The target is YabP, a bacterial sporulation protein. The site lies mostly on two stretches of its strands, around K29 to N34 and E55 to D60, and runs on into the loop holding I61 and E62. Facing it are two helices of a 93-residue minibinder. The structures and binding effects described here may be plausible, but all are computed, not measured.

Target sequence: MEFEHKMEGQTQIVTLKNRKNLEITGIKKIESLNSEEFFIHTNLGDMLVRGEQLEMQHLDIEKGILWINGLVYSIEYVESLKKNKNKSSFMGKLFK

Starting binder: MNEEVKKQLEKFGDFIEDLLERNAPSRSEKKLRATGRQVKRVALKNLQYAADKYAEENGVPSLDKEVKEAQKILRKKYKKLMKRLLKELEEKQ

Backbone model:
Amino acid sequence: MEFEHKMEGQTQIVTLKNRKNLEITGIKKIESLNSEEFFIHTNLGDMLVRGEQLEMQHLDIEKGILWINGLVYSIEYVESLKKNKNKSSFMGKLFK
Amino acid sequence: MNEEVKKQLEKFGDFIEDLLERNAPSRSEKKLRATGRQVKRVALKNLQYAADKYAEENGVPSLDKEVKEAQKILRKKYKKLMKRLLKELEEKQ
Repeated sequence: MEFEHKMEGQTQIVTLKNRKNLEITGIKKIESLNSEEFFIHTNLGDMLVRGEQLEMQHLDIEKGILWINGLVYSIEYVESLKKNKNKSSFMGKLFK
Repeated sequence: MNEEVKKQLEKFGDFIEDLLERNAPSRSEKKLRATGRQVKRVALKNLQYAADKYAEENGVPSLDKEVKEAQKILRKKYKKLMKRLLKELEEKQ
């Protein structure tokens, strides 16, 4: 059974080649980026990519595809639920 | 201007503006300029890519001329935005 927008919006592929060429699908929004970190809103949750000399190589806004080149250290889904209380914001900490 | 190219120009203009405005307050001038160059480069390249894909999928003639005009507009918007953001950053120091 094919579900509508919601189910398709929850499909994602992450491909990392040689620890240097990263392709991510399911991108909703790039929250922030620099040469050491990309913070990305995706259909499966927020994602933090850390590395060195990271550069955005390609972005297809309509299909939600992002290619990042550089030396990748980590790719992490971030489960920071901020709606609330006590928050030293996890995201603010990562980008300062 | 072709409606698809105009739509892509607006999308990439919004992308640049939204991303840089969110990232400017927490950046140094050097880092903001570096992020801006990266974002501008990708936006200009992918505006061309999106127009090429549209033309191929819809069997229409090349849109290169209209893309070049849209890229000029996007560069002007980028310059104006960066000038404003850098001025605001300096004033908050």

Each step mutates the best design so far and is judged against it. Residues belong to the binder unless marked as the target's.

We begin with F12Y and K53E. F12 rests against target I61, while K53 forms a salt bridge with target D60 and sits near target K63. Do these mutations leave binding intact?

Prediction: yes, essentially untouched. Y12 still rests on target I61, and E53 now pairs with target K63 while facing the like charge of target D60. One attraction seems to be traded for another. The starting design stays.

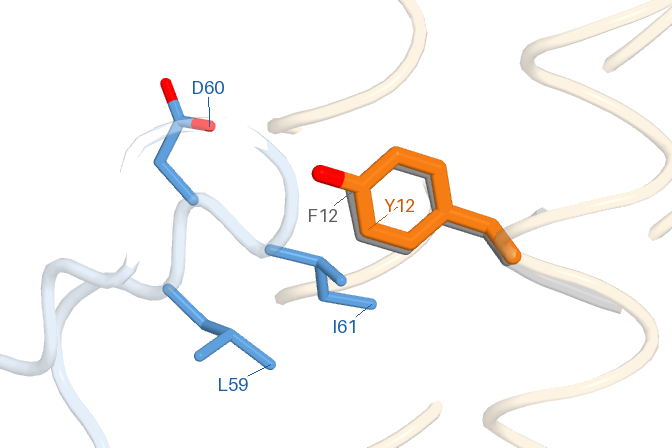
F12Y beside target L59, D60 and I61, with the old side chain in gray, the new one in orange and target residues in blue. In every panel, a dashed line is a polar contact in that particular model; some don't hold up in repeat predictions, and the text doesn't count them.

K11 pairs with target E62, and N46 hydrogen bonds to target H58 and the backbone of target L59. If we make K11H and N46W, do we lose affinity?

Prediction: yes, affinity falls sharply, and no reliable bound structure emerges. Tryptophan may be too bulky for the asparagine's place, though the effect of H11 can't be separated out. Both are discarded.

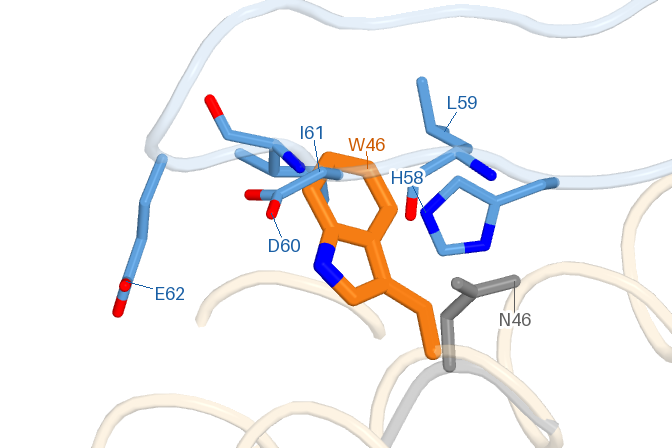
N46W laid onto the earlier pose, near target H58 to E62.

Q8 hydrogen bonds to target E62 and R41 pairs with target E55. R22 pairs with target E31 and also bonds to the backbone of target I30 and E31. Does combining Q8N, R22Y and R41E improve binding, or is it a liability?

Prediction: it's a major liability, leaving the binder's placement uncertain. Removing both arginines probably costs their salt bridges, and E41 could repel target E55. We keep the starting design.

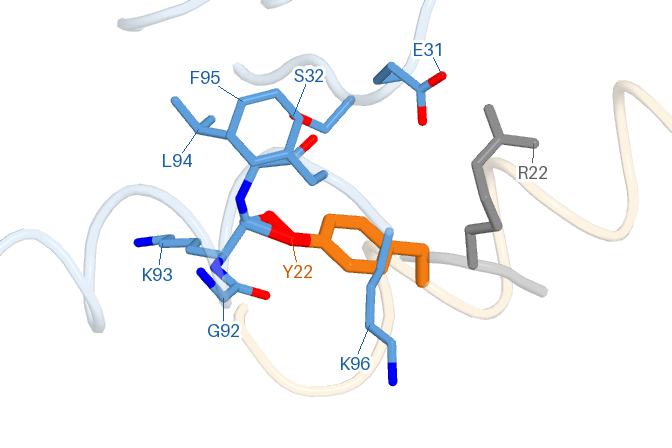
R22Y with target E31, S32 and G92 to K96.

Next come K11I and F12Y, replacing the lysine that pairs with target E62 and the phenylalanine on target I61. Does the binder become less sticky?

Prediction: no, it becomes much stickier. I11 lies against target I61 and E62, and Y12 adds a hydrogen bond to the backbone of target L59. Q38 also gains one to the backbone of target L54. Covering the greasy target I61 may be worth more than an exposed salt bridge. F12Y was part of a neutral pair earlier, which points toward K11I, but neither is tested alone. Both carry forward.

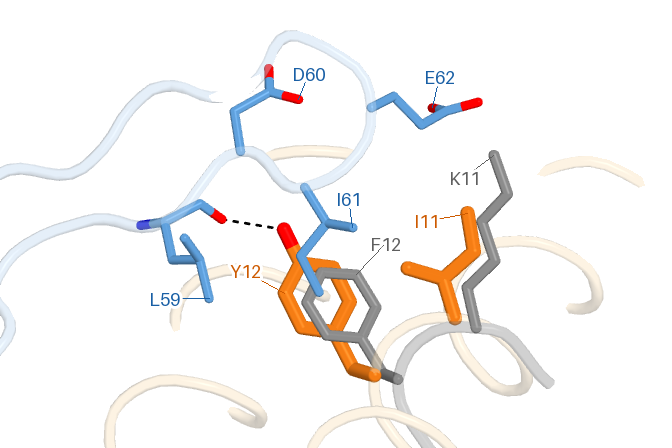
F12Y and K11I beside target L59 to E62.

F15 nestles among target I30, L59 and I61. What is the expected binding outcome of F15Y?

Prediction: probably much diminished binding. Y15 touches the same residues, but L19 slips off target I30 and K45 loses its bond to the backbone of target Q57. A hydroxyl is likely costly in such nonpolar surroundings. F15 stays.

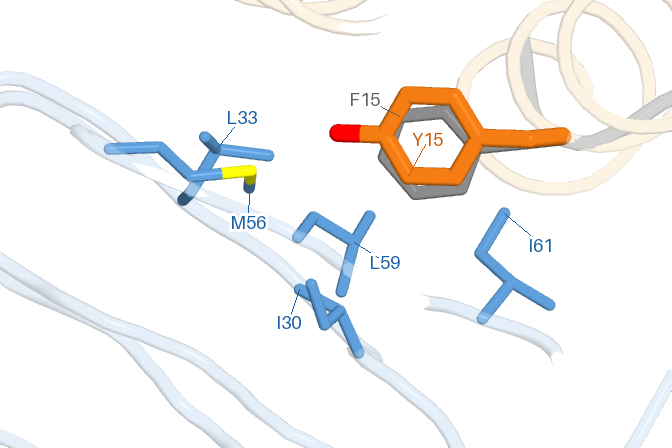
F15Y among target I30, L33, M56, L59 and I61, with the old binder laid onto the new pose.

N23, R27 and K45 hydrogen bond to the target backbone at E31, L33 and Q57 respectively, and N23 also touches target S32. Do N23Y, R27P and K45R leave binding intact?

Prediction: no, they badly impair it. R45 keeps its bond, but Y23 only grazes target L33 and F95, and P27 makes no lasting contact. F15 also leaves target I30. The lost backbone bonds at 23 and 27 are a plausible cause. None is kept.

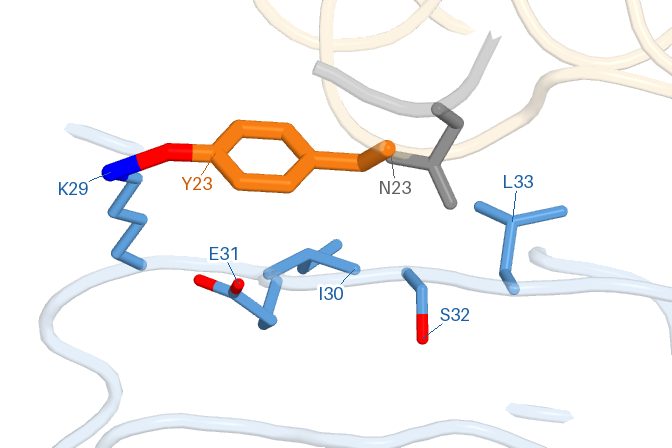
N23Y beside target K29 to L33.

If we make N23K alone, replacing the amide that bonds to the backbone of target E31, do we lose affinity?

Prediction: yes, a great deal. K23 merely brushes target F95, R27 and T35 lose contacts with target L33, and F15 leaves target I30. The short asparagine appears to hold this end of the interface in register, as neither lysine nor tyrosine does. N23 stays.

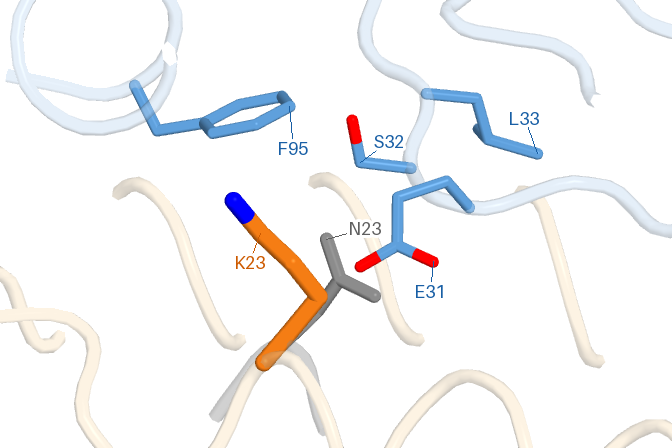
N23K with target E31, S32, L33 and F95.

R22 grips target E31 and the adjoining backbone despite the like charge of target K29 nearby. V42 sits on target M56 and H58. Do R22D and V42S improve binding, or are they a liability?

Prediction: they're a serious liability, and we drop them. D22 gains a salt bridge with target K29 but gives up the arginine's hydrogen bonds and its pairing with target E31. S42 retains only target M56. The new charge pair probably can't repay those losses.

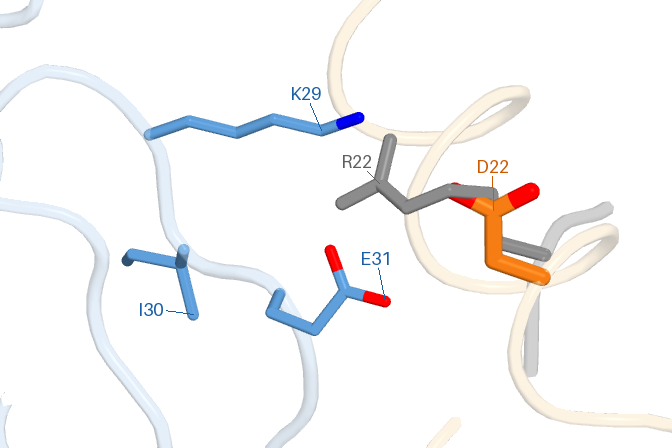
R22D beside target K29, I30 and E31.

Y49 leans on target H58. With Y49H, does the binder become less sticky?

Prediction: yes, far less sticky. H49 hardly reaches target H58, and farther away Q8 loses target E62 and F15 loses target I61. The larger ring may steady the whole binder, so Y49 remains.

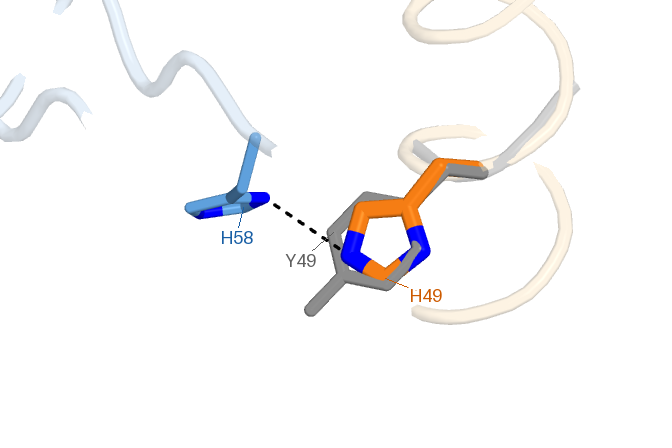
Y49H and target H58, with the old binder laid onto the new pose.

In the best design so far, K7 pairs with target E62, Y12 touches target I61 and bonds to the backbone of target L59, and R27 bonds to the backbone of target L33. What should we expect from K7E, Y12V and R27Y?

Prediction: probably far weaker binding. Y27 preserves its backbone bond, but E7 disengages, V12 scarcely touches target I61, and N46 loses its bond to target H58. New contacts from K31 to target N34 and Y49 to target D60 apparently don't compensate. The set is dropped.

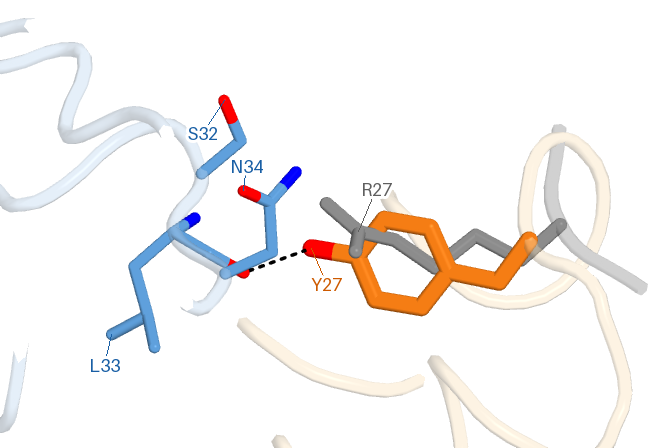
R27Y beside target S32, L33 and N34.

R27 and T35 both hydrogen bond to the backbone of target L33, and T35 also presses against that residue. Do R27S and T35Y leave binding intact?

Prediction: no, they severely impair it, and the model finds no convincing complex. Serine may be too short to reach, or tyrosine too large to fit. Neither is adopted.

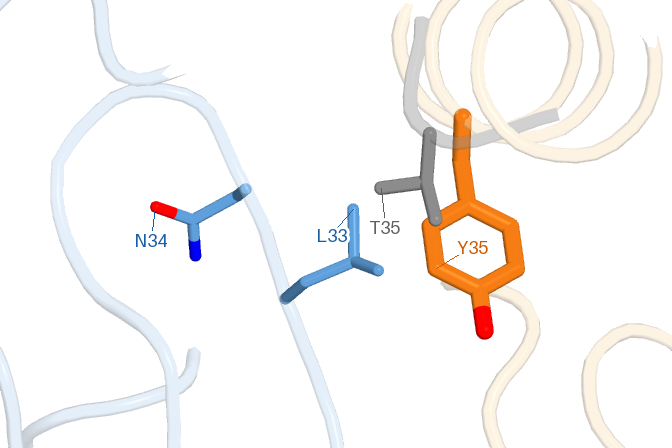
T35Y near target L33 and N34.

L19 touches target I30. If we make L19F, do we lose affinity?

Prediction: no, we gain it. F19 spreads across target I30, S32 and L33. F15 gives up target I30 and T35 loosens from target L33, but the broad ring seems to cover this patch better. This is now the best design so far.

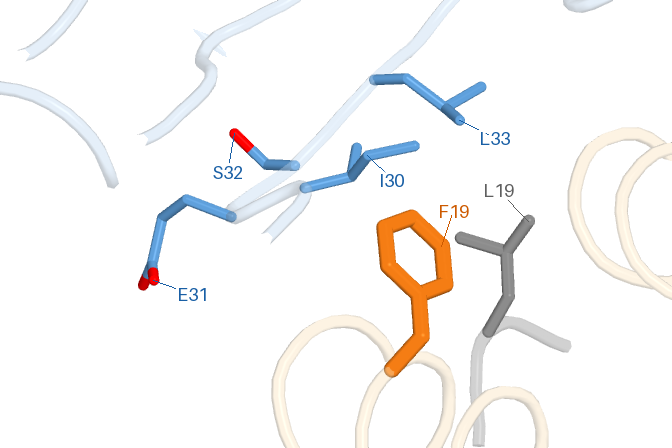
L19F beside target I30 to L33.

E4 sits near the like charge of target E62, F15 lies on target L59 and I61, and T35 now only skims target L33. Do E4S, F15M and T35K improve binding, or are they a liability?

Prediction: they're a large liability, with no dependable binding position. Any relief from removing E4 seems outweighed, perhaps by losing the ring at 15 or putting a charge beside target L33. All are discarded.

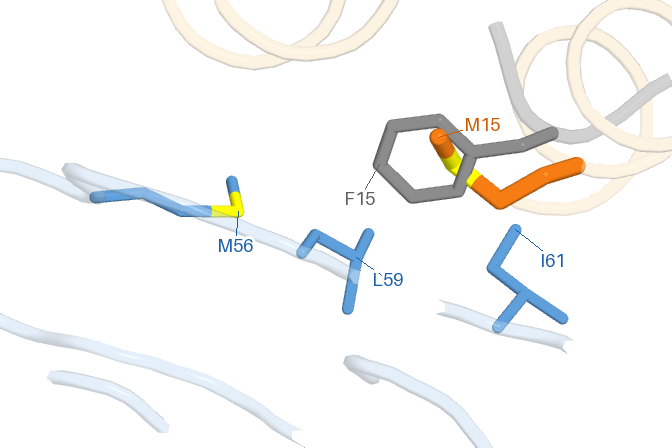
F15M near target M56, L59 and I61.

Q8 bonds to target E62, F19 covers target I30, S32 and L33, and K45 bonds to the backbone of target Q57. With Q8E, F19W and K45L, does the binder become less sticky?

Prediction: yes, much less sticky. It docks differently, with E8 and W19 making no steady contact and L45 lying against target K28, K29, I30, L59 and I61. Repulsion at 8 or crowding at 19 could have upset the original fit. We keep none of them.

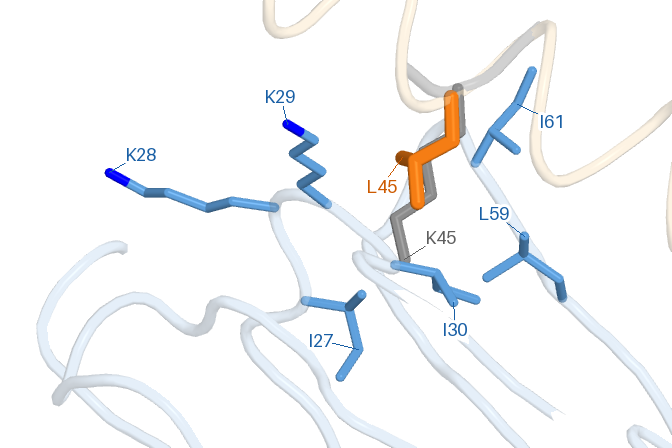
K45L with target I27 to I30, L59 and I61, the old binder laid onto the new pose.

F15 lies on target L59 and I61, R27 bonds to the backbone of target L33, and V39 lightly touches target L33 and M56. What is the expected outcome of F15A, R27I and V39A?

Prediction: probably greatly diminished binding, with no trustworthy structure to inspect. The alanines likely leave gaps over nonpolar surface, and isoleucine has no side-chain hydrogen bond to offer. These are dropped too.

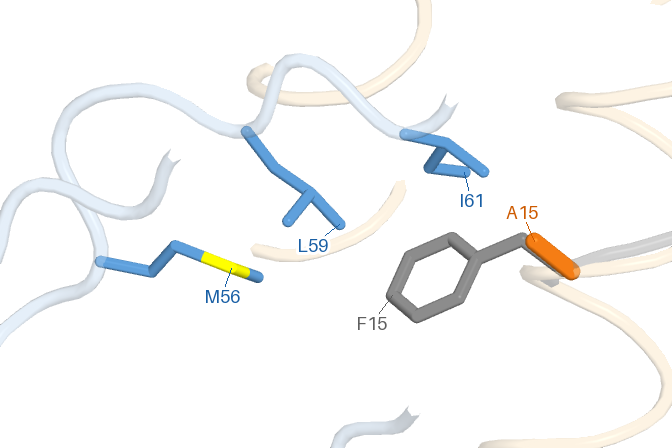
F15A laid onto the earlier pose, near target M56, L59 and I61.

F19 spans target I30, S32 and L33. Does F19I leave binding intact?

Prediction: no, it impairs binding. I19 keeps target I30 and L33 but misses target S32. T35 regains its hold on target L33, and Q38 its bond to the backbone of target L54, yet the ring's wider coverage appears to matter more. F19 stays.

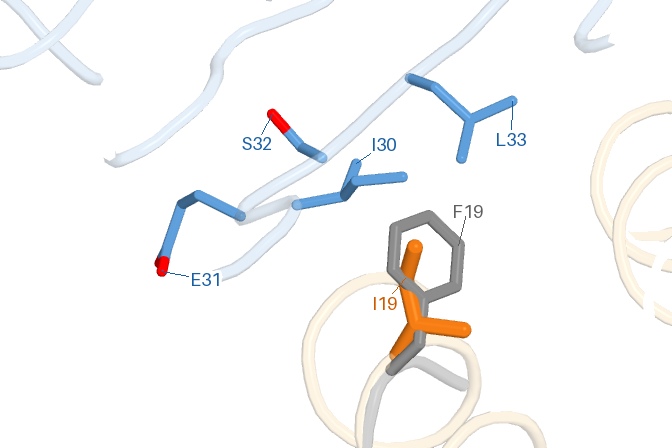
F19I beside target I30 to L33.

Q38 lies against target E55 and M56 and bonds to the latter's backbone, while R41 only grazes them. If we make Q38R and R41L, do we lose affinity?

Prediction: yes, it falls steeply. R38 forms a salt bridge with target E55 but loses the backbone bond, L41 disengages, and V42 comes away from target H58 and L59. As at position 22, a new charge pair seems a poor exchange for backbone bonding. Both are discarded.

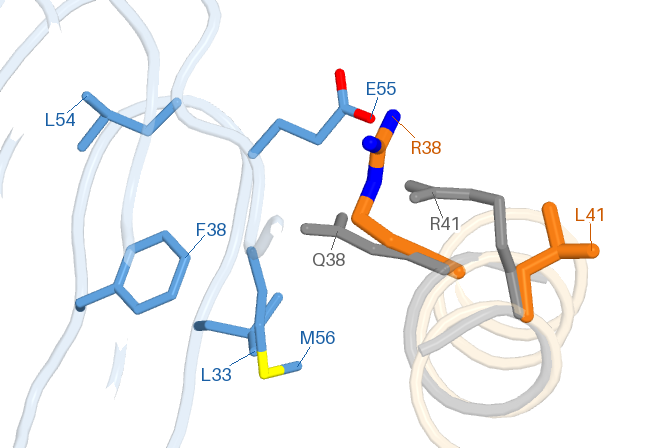
Q38R and R41L with target L33, F38, L54, E55 and M56.

T35 skims target L33, N46 bonds to target H58 and the backbone of target L59, and A50 makes no steady contact. Do T35V, N46Q and A50S improve binding, or are they a liability?

Prediction: they improve binding. V35 settles against target L33, Q46 keeps the bond to target H58 but lets go of target L59, and S50 stays clear of the target. K45 loses its backbone bond. Valine against leucine is an appealing explanation, but no mutation is isolated. All three carry forward.

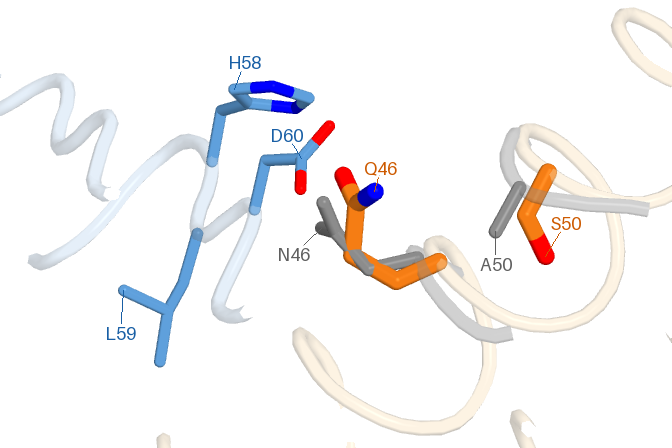
N46Q and A50S near target H58, L59 and D60.

I11 lies against target I61 and E62, D18 barely meets target K29, and Y49 leans on target H58. With I11Y, D18Y and Y49H, does the binder become less sticky?

Prediction: yes, markedly, and the complex can't be modelled with confidence. Y49H was harmful alone and may be so again, while the effects of the new tyrosines are unknown. The set is not kept.

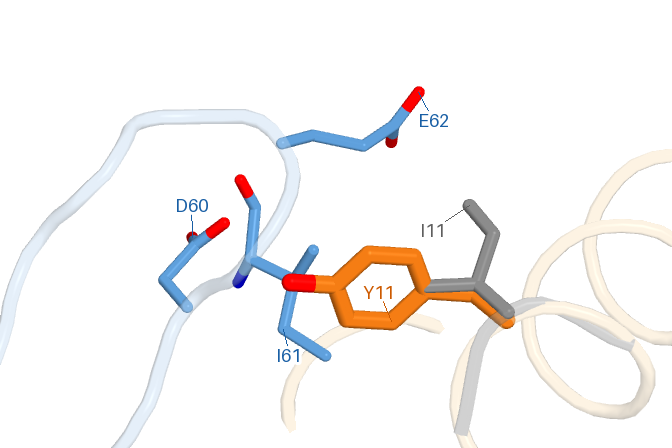
I11Y laid onto the earlier pose, near target D60, I61 and E62.

The best design overall carries K11I, F12Y, L19F, T35V, N46Q and A50S. It has a confidently modelled interface and is predicted to bind far better than the start.

Final binder: MNEEVKKQLEIYGDFIEDFLERNAPSRSEKKLRAVGRQVKRVALKQLQYSADKYAEENGVPSLDKEVKEAQKILRKKYKKLMKRLLKELEEKQ

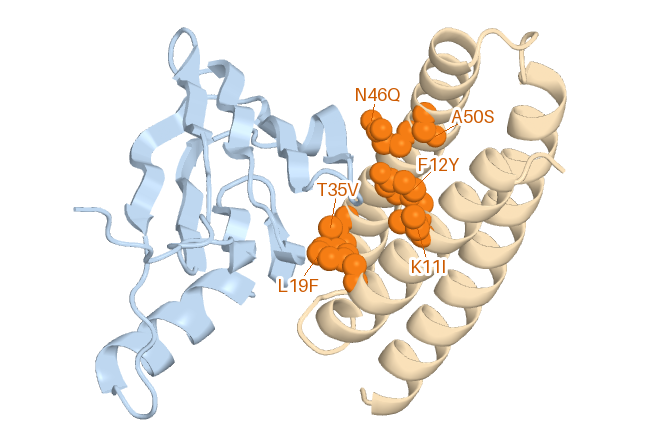
The final complex, with the target in pale blue, the binder in pale orange and the side chains that differ from the start as orange spheres.

So what does YabP want from a binder? The predictions favor close-fitting hydrophobic cover: I11, Y12 and F15 around target L59 and I61, F19 and V35 on the patch around target I30 and L33, and V42 on target M56, H58 and L59. Single mutations give the firmest evidence, favoring phenylalanine at 15 and 19, asparagine at 23, and tyrosine at 49 against target H58.

They also favor polar side chains that reach the target's exposed backbone, notably R22, N23, R27 and Q38, with an amide at 46 for target H58. Positive charges at 7, 22 and 41 complement target E62, E31 and E55. What they advise against is a hydroxyl on the ring at 15, a smaller side chain at 19 or 49, and lysine at 23. More tentatively, since these come from combined mutations, they discourage bulky residues at 35 and 46, and trading a backbone hydrogen bond for a new salt bridge.